# Antibody Fv contacts with an XRE-family helix-turn-helix domain

The target is the helix-turn-helix domain of an XRE-family DNA-binding transcriptional regulator from Bacillaceae. Its site spans short helices and adjoining loops, combining a tryptophan with polar and charged side chains.

Target sequence: MNGTTVKAVRLYLGMTQREFADETGIGVSWLSQIENGRVEPSDRIRMAIAKIFEIDGEFIEVLERSKMLI

Starting Fv: VH: EVQLLESGGGLVQPGGSLRLSCAVSGISLSDLIMNWVRQAPGKGLEWIGIIDTDGITHYATWAKGRFTISRDNSKNTVYLQMNSLRAEDTAVYYCARRYDGSSSGDYSWLWGQGTLVTVSS VL: DIQMTQSPSSVSASVGDRVTITCQSSPSSSLFDVSWYQQKPGKAPKLLIYEDSKLQSGVPSRFSGSGSGTDFTLTISSLQPEDFATYYCGGFDYSTYILTFGGGTKVEIK

Folding the sequences together gives this model.
């Protein structure tokens, strides 16, 4: 899971960065740095996200369609 | 080769102020998250604070109010402004690039050589 | 701020010895990583281990990190002459962005 995928999960859930930070316990500034690609999400960050969001086929399909709109 | 070089250390009296510089070469500062760390003679490492790529800062509780970190990307330089200096602020001050992951393949946490600040009357 | 209690403060050892250094964090946090640093006199610290157990590039495999929760260890499986140095743990809290160092462990020649 990279910063682009982290952002995609947040947007799929319809959350602001603040809301996602509150749900995951990640500091909002660190989340912004992850999404912008400045830092890689650590194993602990990936686990924190996985606790609140299960990646499934519907998400993967929506993500793939969103890439085609660029 | 990426290098960090601190400067601006020296002798200062209690109550005085000093601004340290950390000049970055070999890479653009604009993409870097930077830290300041100090070490009193014969003592351990003490983190001061961090500045992210957007200029957002966070500090150790003891440093808040007296120490300010800033960056000037056009000069490829990070600064540490120290005010109301005390004898216990005598230390070698390091700037350090935090390891930020591997999309570029660079895994090193890079430290400068340090600059000595002595607070003494 | 998270506190890092590092022990021992010093260890006297011989080449070839197994050396174990511990750090304990307080309070516990699920969004907290430990890193380990080596520092030789007159030099800046050098990163050895990040994210609790990941070996930094260029660091010999005799160094290893382990731990979870509040208890973390750095192990040198067979001490070499170049390993006599002071070692620090550092804890990074992803929610507050605070980095806290342990007090250090000086590894000395016996």
């Amino acid at each position: 899971m990279n910063g682009t995928t982290v952002k995609a999960v947040r947007l799929y859930l319809g959350m602001t960065q603040r809301e996602f930070a509150d749900e995951t316990g990640i500091g909002v500034s660190w989340l912004s740095q992850i999404e912008n690609g400045r830092v890689e999400p650590s194993d602990r960050i990936r686990m924190a996200i996985a606790k609140i969001f299960e990646i499934d086929g519907e998400f993967i399909e929506v993500l793939e369609r969103s890439k085609m709109l660029i | 080769e990426v290098q960090l070089l601190e400067s601006g250390g020296g002798l200062v009296q209690p109550g005085g102020s000093l601004r340290l510089s950390c000049a970055v070469s070999g890479i653009s500062l604009s993409d870097l998250i930077m830290n300041w760390v100090r070490q009193a003679p014969g003592k351990g490492l003490e983190w001061i604070g961090i500045i992210d790529t957007d200029g957002i800062t966070h500090y150790a509780t003891w440093a808040k109010g007296r120490f300010t970190i800033s960056r000037d990307n056009s000069k490829n330089t990070v600064y540490l402004q120290m005010n109301s200096l005390r004898a216990e602020d005598t230390a070698v001050y390091y700037c350090a690039r935090r390891y930020d992951g591997s999309s570029s393949g660079d895994y090193s946490w890079l430290w400068g050589q340090g600059t000595l600040v002595t607070v003494s009357s | 701020d998270i506190q890092m209690t590092q022990s021992p403060s010093s260890v006297s050892a011989s080449v070839g010895d197994r050396v174990t250094i511990t750090c304990q964090s307080s309070p516990s946090s699920s969004l907290f990583d430990v890193s380990w640093y080596q520092q030789k006199p007159g030099k800046a610290p050098k990163l050895l281990i990040y994210e609790d157990s990941k070996l930094q590039s260029g660091v010999p495999s005799r160094f290893s990190g382990s731990g979870s929760g509040t208890d973390f260890t750095l192990t040198i499986s067979s001490l070499q002459p170049e390993d006599f140095a002071t070692y620090y743990c550092g804890g990074f809290d992803y929610s507050t962005y605070i980095l806290t160092f342990g007090g250090g462990t000086k590894v000395e020649i016996k």

All structures and binding effects described here are computed, not measured. Numbering is sequential along each chain. Binder residues are labelled heavy or light, and the rest belong to the target. Each variant is compared with its parent, the best design so far.

## Around target Trp30 and Glu40–Arg44

Note on heavy G101S + light S30R + light F32L: predicted binding stays put. Heavy position 101 still only grazes Glu40, as light position 30 does Arg44. Light Leu32 keeps the phenylalanine's backbone hydrogen bond to Arg44, which apparently needs no aromatic ring.

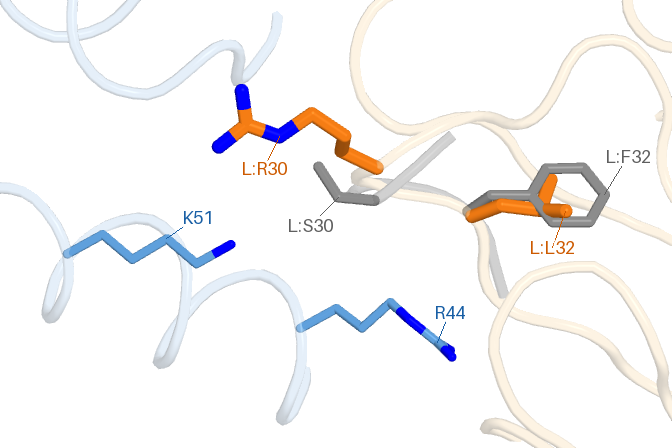
Light F32L and S30R near target Arg44 and Lys51, with old side chains gray, new ones orange and target residues blue. Each close-up shows one of several predicted models, with close polar atoms joined by dashes; only those that persist from model to model count as bonds in the text.

Heavy R98S + light Y94R is predicted to reduce affinity, and no reliable complex emerges. In the parent, heavy Arg98 lies against Trp30, while light Tyr94 contacts Trp30, Ser42 and Ile45 and hydrogen-bonds to Gly27 and Ser42. Removing two partners of Trp30 may be the cause.

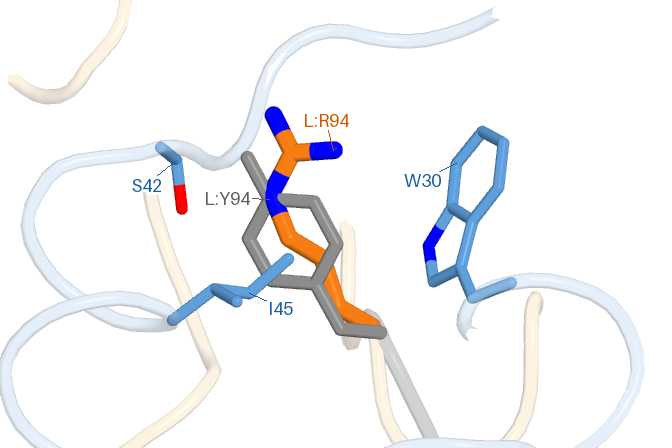
Light Y94R with target Trp30, Ser42 and Ile45.

Introducing heavy S103K + light E51N gives no shift in predicted binding. Heavy Lys103 loses the serine's faint contact with Glu40. Light Asn51 removes a negative charge beside Asp43 and bonds to the backbone of Glu40 instead. However, light Lys54 loses its salt bridge to Asp43, so gains and losses may cancel.

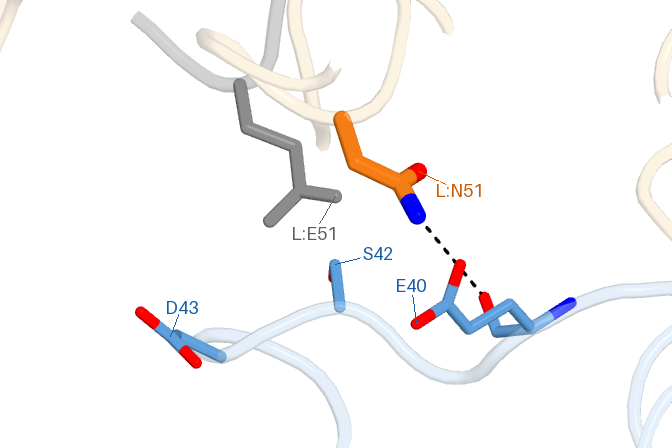
Light E51N with target Glu40, Ser42 and Asp43.

With heavy D54L + light Y97F, predicted binding goes down, and the binding mode becomes uncertain. Heavy Asp54 only skims Ser32 and Gln33 in the parent, whereas light Tyr97 hydrogen-bonds to the backbone from Gly27 to Trp30. The missing hydroxyl is the likelier cause.

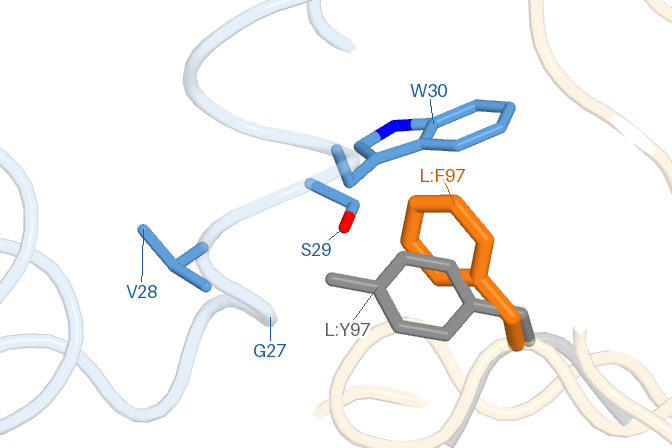
Light Y97F with target Gly27 through Trp30.

## The heavy and light CDR3 loops

Heavy R98Q + heavy D100R is predicted to enhance affinity and becomes the parent. Heavy Gln98 largely gives up the arginine's packing on Trp30. Heavy Arg100 lies along Arg38 and Val39 and forms a backbone hydrogen bond with Glu40, all residues the aspartate only brushes. This closer fit may outweigh the loss of heavy Asp31's salt bridge to Arg38.

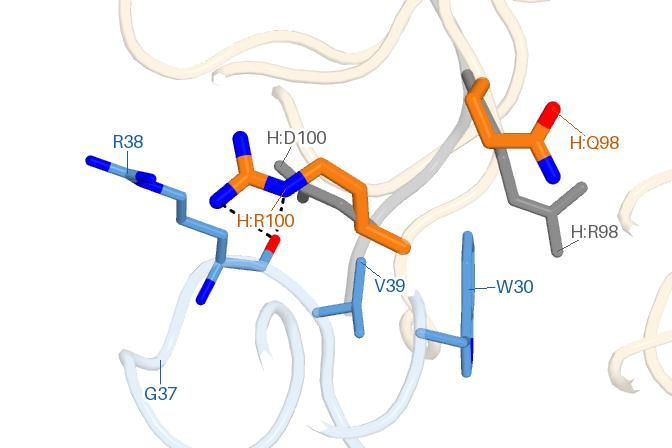
Heavy D100R and R98Q with target Trp30, Gly37, Arg38 and Val39.

Introducing heavy D106G + light Y97E + light L99G brings a large predicted improvement, and all three carry forward. Light Glu97, like the tyrosine, rests against Ser29 and Trp30, and it hydrogen-bonds to the backbone of both. A carboxylate suits the exposed amides at a helix start. Neither glycine site makes steady contact before or after, though both could let the loops settle. Heavy Asp31 regains its salt bridge, while heavy Arg100 loses its bond to Glu40.

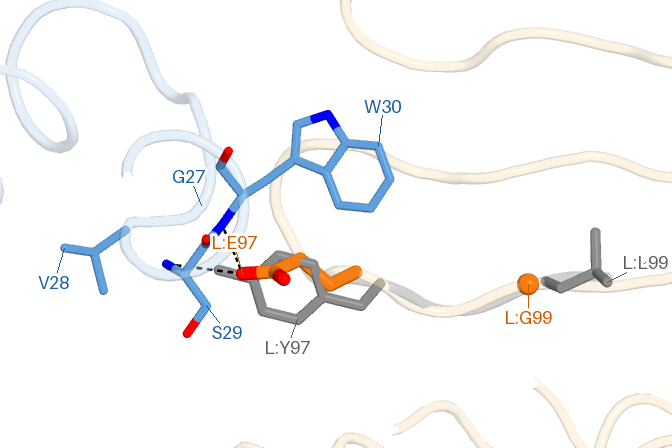
Light Y97E and L99G with target Gly27 through Trp30.

For heavy D54P + light Y94R, predicted binding falls sharply, with no dependable pose. The variant removes the ring of light Tyr94 from Trp30, Ser42 and Ile45, and proline may distort CDR-H2 at a marginal contact. Both variants carrying light Arg94 fare poorly, suggesting a preference for the ring, although neither isolates it.

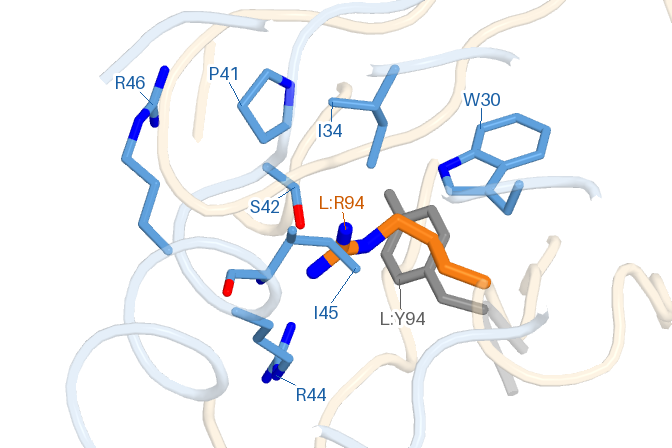
Light Y94R, overlaid on the parent's pose, with target residues including Trp30, Pro41, Ser42 and Ile45.

## The light CDR1 and heavy CDR2 loops

Heavy I50E + heavy Y99T + light D33N is predicted to be strongly affinity-reducing. Light Asn33 trades the aspartate's Arg44 salt bridge and Ser42 hydrogen bond for a neutral bond to Arg44, probably a weaker pairing. Heavy position 50 remains at the fringe of Trp30, where a charge may be unwelcome, and heavy position 99 has no steady contact either way.

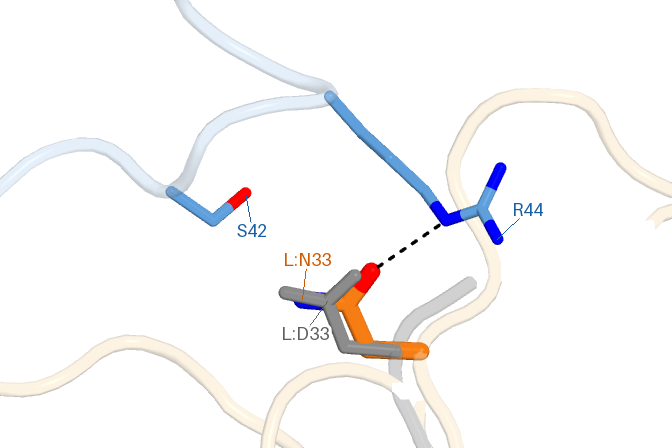
Light D33N with target Ser42 and Arg44.

Introducing heavy I56V + heavy W109M improves predicted binding, making this the parent. The smaller heavy Val56 withdraws from Ser29, perhaps making room for the hydrogen bond that heavy Asp52 now forms there. Heavy position 109 has no steady contact before or after. Nearby, heavy Gln98 reaches Val39, and heavy Arg100 bonds to the Gly37 backbone.

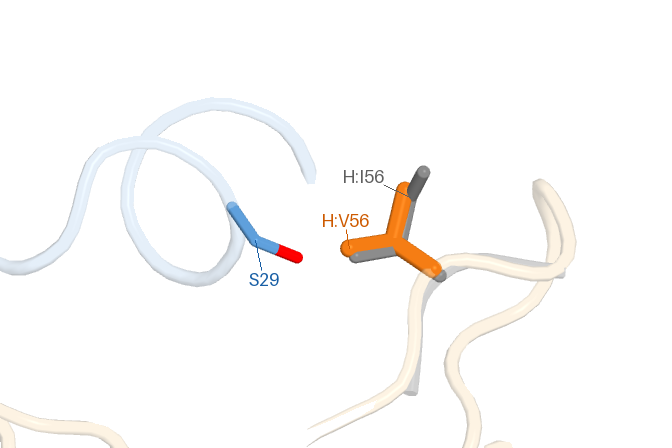
Heavy I56V with target Ser29.

## Around target Ser29, Arg38 and Arg44

Note on heavy R100P + light F32L + light E97D: predicted binding goes down. Heavy Pro100 loses the arginine's contacts with Gly37 and Arg38, and light Asp97 seems too short to keep the glutamate's bonds to Ser29 and Trp30. A backbone bond that the parent makes between heavy Gly106 and Glu40 also disappears. Light Leu32 again retains its bond to Arg44.

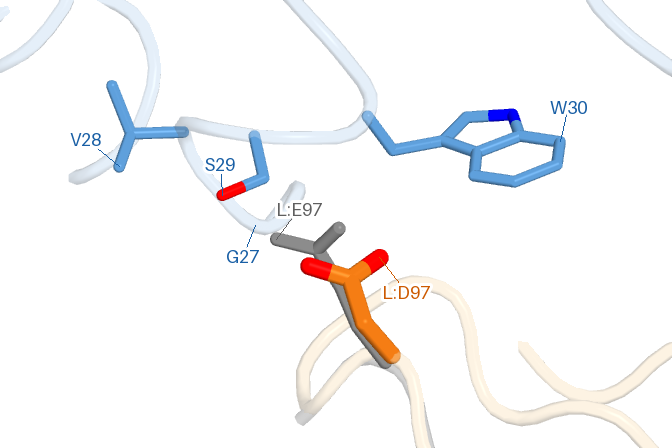
Light E97D with target Gly27 through Trp30.

Heavy D31Y + heavy T53I + light F32Y is predicted to reduce affinity greatly. Heavy Tyr31 forfeits the Arg38 salt bridge. Heavy Ile53 still touches Arg38 but lacks the hydroxyl for bonding to Gln33, which heavy Asp54 now engages. Light Tyr32 preserves its backbone bond to Arg44, pointing to the two heavy replacements as likelier causes.

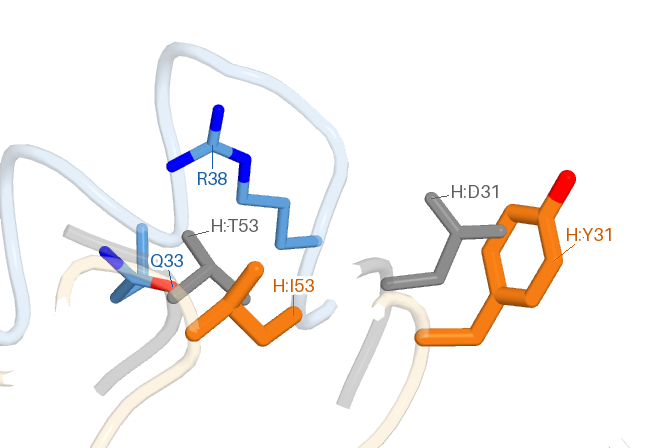
Heavy T53I and D31Y with target Gln33 and Arg38.

Introducing heavy D54Y + light D52Y brings a decline in predicted binding. Heavy Tyr54 reaches past the aspartate's slight contacts to hydrogen-bond with Asn36. Light Tyr52 replaces a salt bridge to Arg44 with packing and a hydrogen bond. These gains apparently cannot offset the lost charge pair and the loss of heavy Asp52's bond to Ser29.

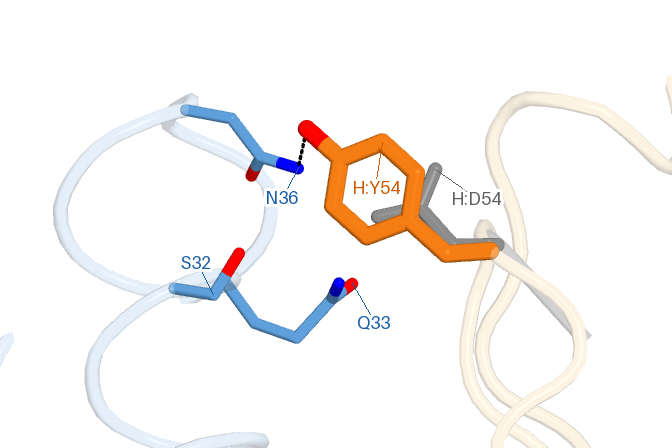
Heavy D54Y with target Ser32, Gln33 and Asn36.

With heavy D31P + light F92V, predicted binding drops steeply. Heavy Pro31 loses the Arg38 salt bridge and may reshape CDR-H1, while light Val92 still meets Trp30 with a smaller surface than phenylalanine. CDR-H3 contacts with Val39 and Glu40 also go. The salt bridge alone may not explain the drop, since an earlier improved variant lacks it too.

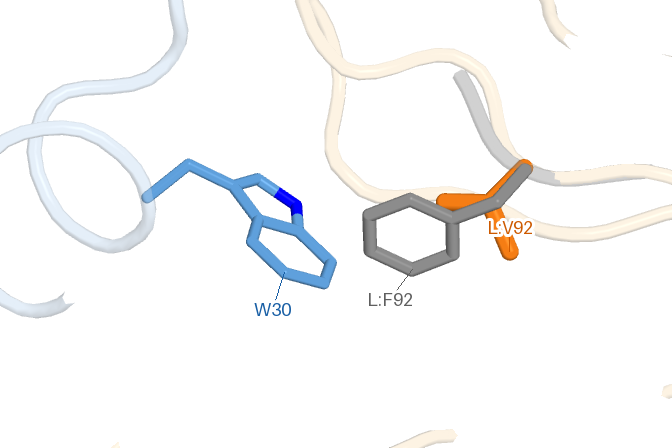
Light F92V with target Trp30.

Heavy S30E + light D52W + light S95Y is predicted to be strongly affinity-reducing. Heavy Glu30, like the serine, only grazes Arg38, and light Tyr95 turns a faint contact into packing against Gly25. Light Trp52 lies against Arg44 without a salt bridge, again suggesting that a ring substitutes poorly for the charge. CDR-H3 also loses its bonds to Gly37 and Glu40.

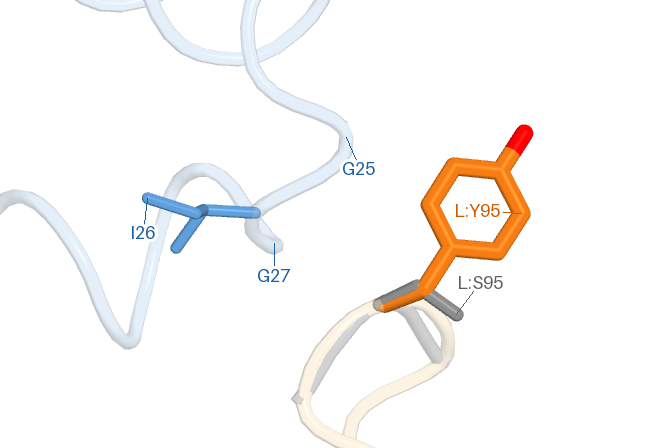
Light S95Y with target Gly25, Ile26 and Gly27.

Introducing heavy I33N + light E97Q lowers predicted binding. Heavy Asn33 exchanges packing on Gln33 for a hydrogen bond and touches Trp30. Light Gln97 keeps the Trp30 backbone bond but shifts its Ser29 bond off the backbone, perhaps because an amide has fewer acceptors than a carboxylate. CDR-H3 loses contacts with Gly37, Val39 and Glu40.

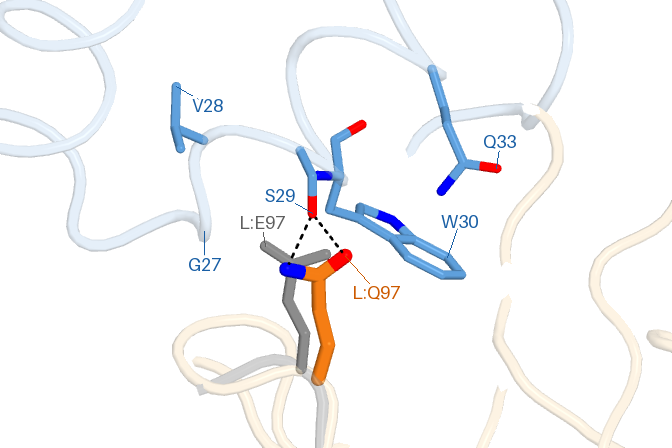
Light E97Q with target Gly27 through Trp30 and Gln33.

## The assembled interface

The best design carries heavy I56V + R98Q + D100R + D106G + W109M and light Y97E + L99G. It is predicted to bind far better than the starting Fv, with a confidently modelled interface.

Final Fv: VH: EVQLLESGGGLVQPGGSLRLSCAVSGISLSDLIMNWVRQAPGKGLEWIGIIDTDGVTHYATWAKGRFTISRDNSKNTVYLQMNSLRAEDTAVYYCARQYRGSSSGGYSMLWGQGTLVTVSS VL: DIQMTQSPSSVSASVGDRVTITCQSSPSSSLFDVSWYQQKPGKAPKLLIYEDSKLQSGVPSRFSGSGSGTDFTLTISSLQPEDFATYYCGGFDYSTEIGTFGGGTKVEIK

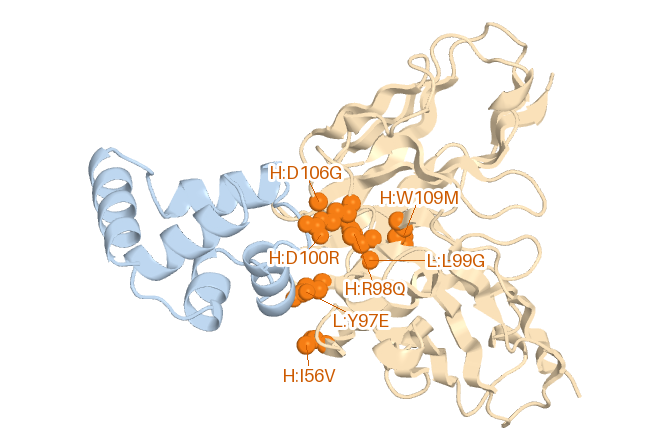
The final complex, with the target pale blue, the binder pale orange and changed side chains as orange spheres.

Because every variant combines replacements, individual preferences remain inferences. The predictions favor aromatic side chains at light 92 and 94 against Trp30, and glutamate at light 97 to reach the Ser29–Trp30 backbone. They favor aspartates at light 33 and 52 for Arg44, and at heavy 31 for Arg38. Ser29 and Gln33 suit small polar partners at heavy 52 and 53, with valine alongside at heavy 56. The Gly37–Glu40 loop suits glutamine, arginine and glycine at heavy 98, 100 and 106.

Light 32 bonds through its backbone and appears to tolerate leucine. The predictions disfavor neutralizing the acids that face the target's arginines, putting arginine at light 94, shortening or neutralizing light Glu97, and placing proline at heavy 31, 54 or 100.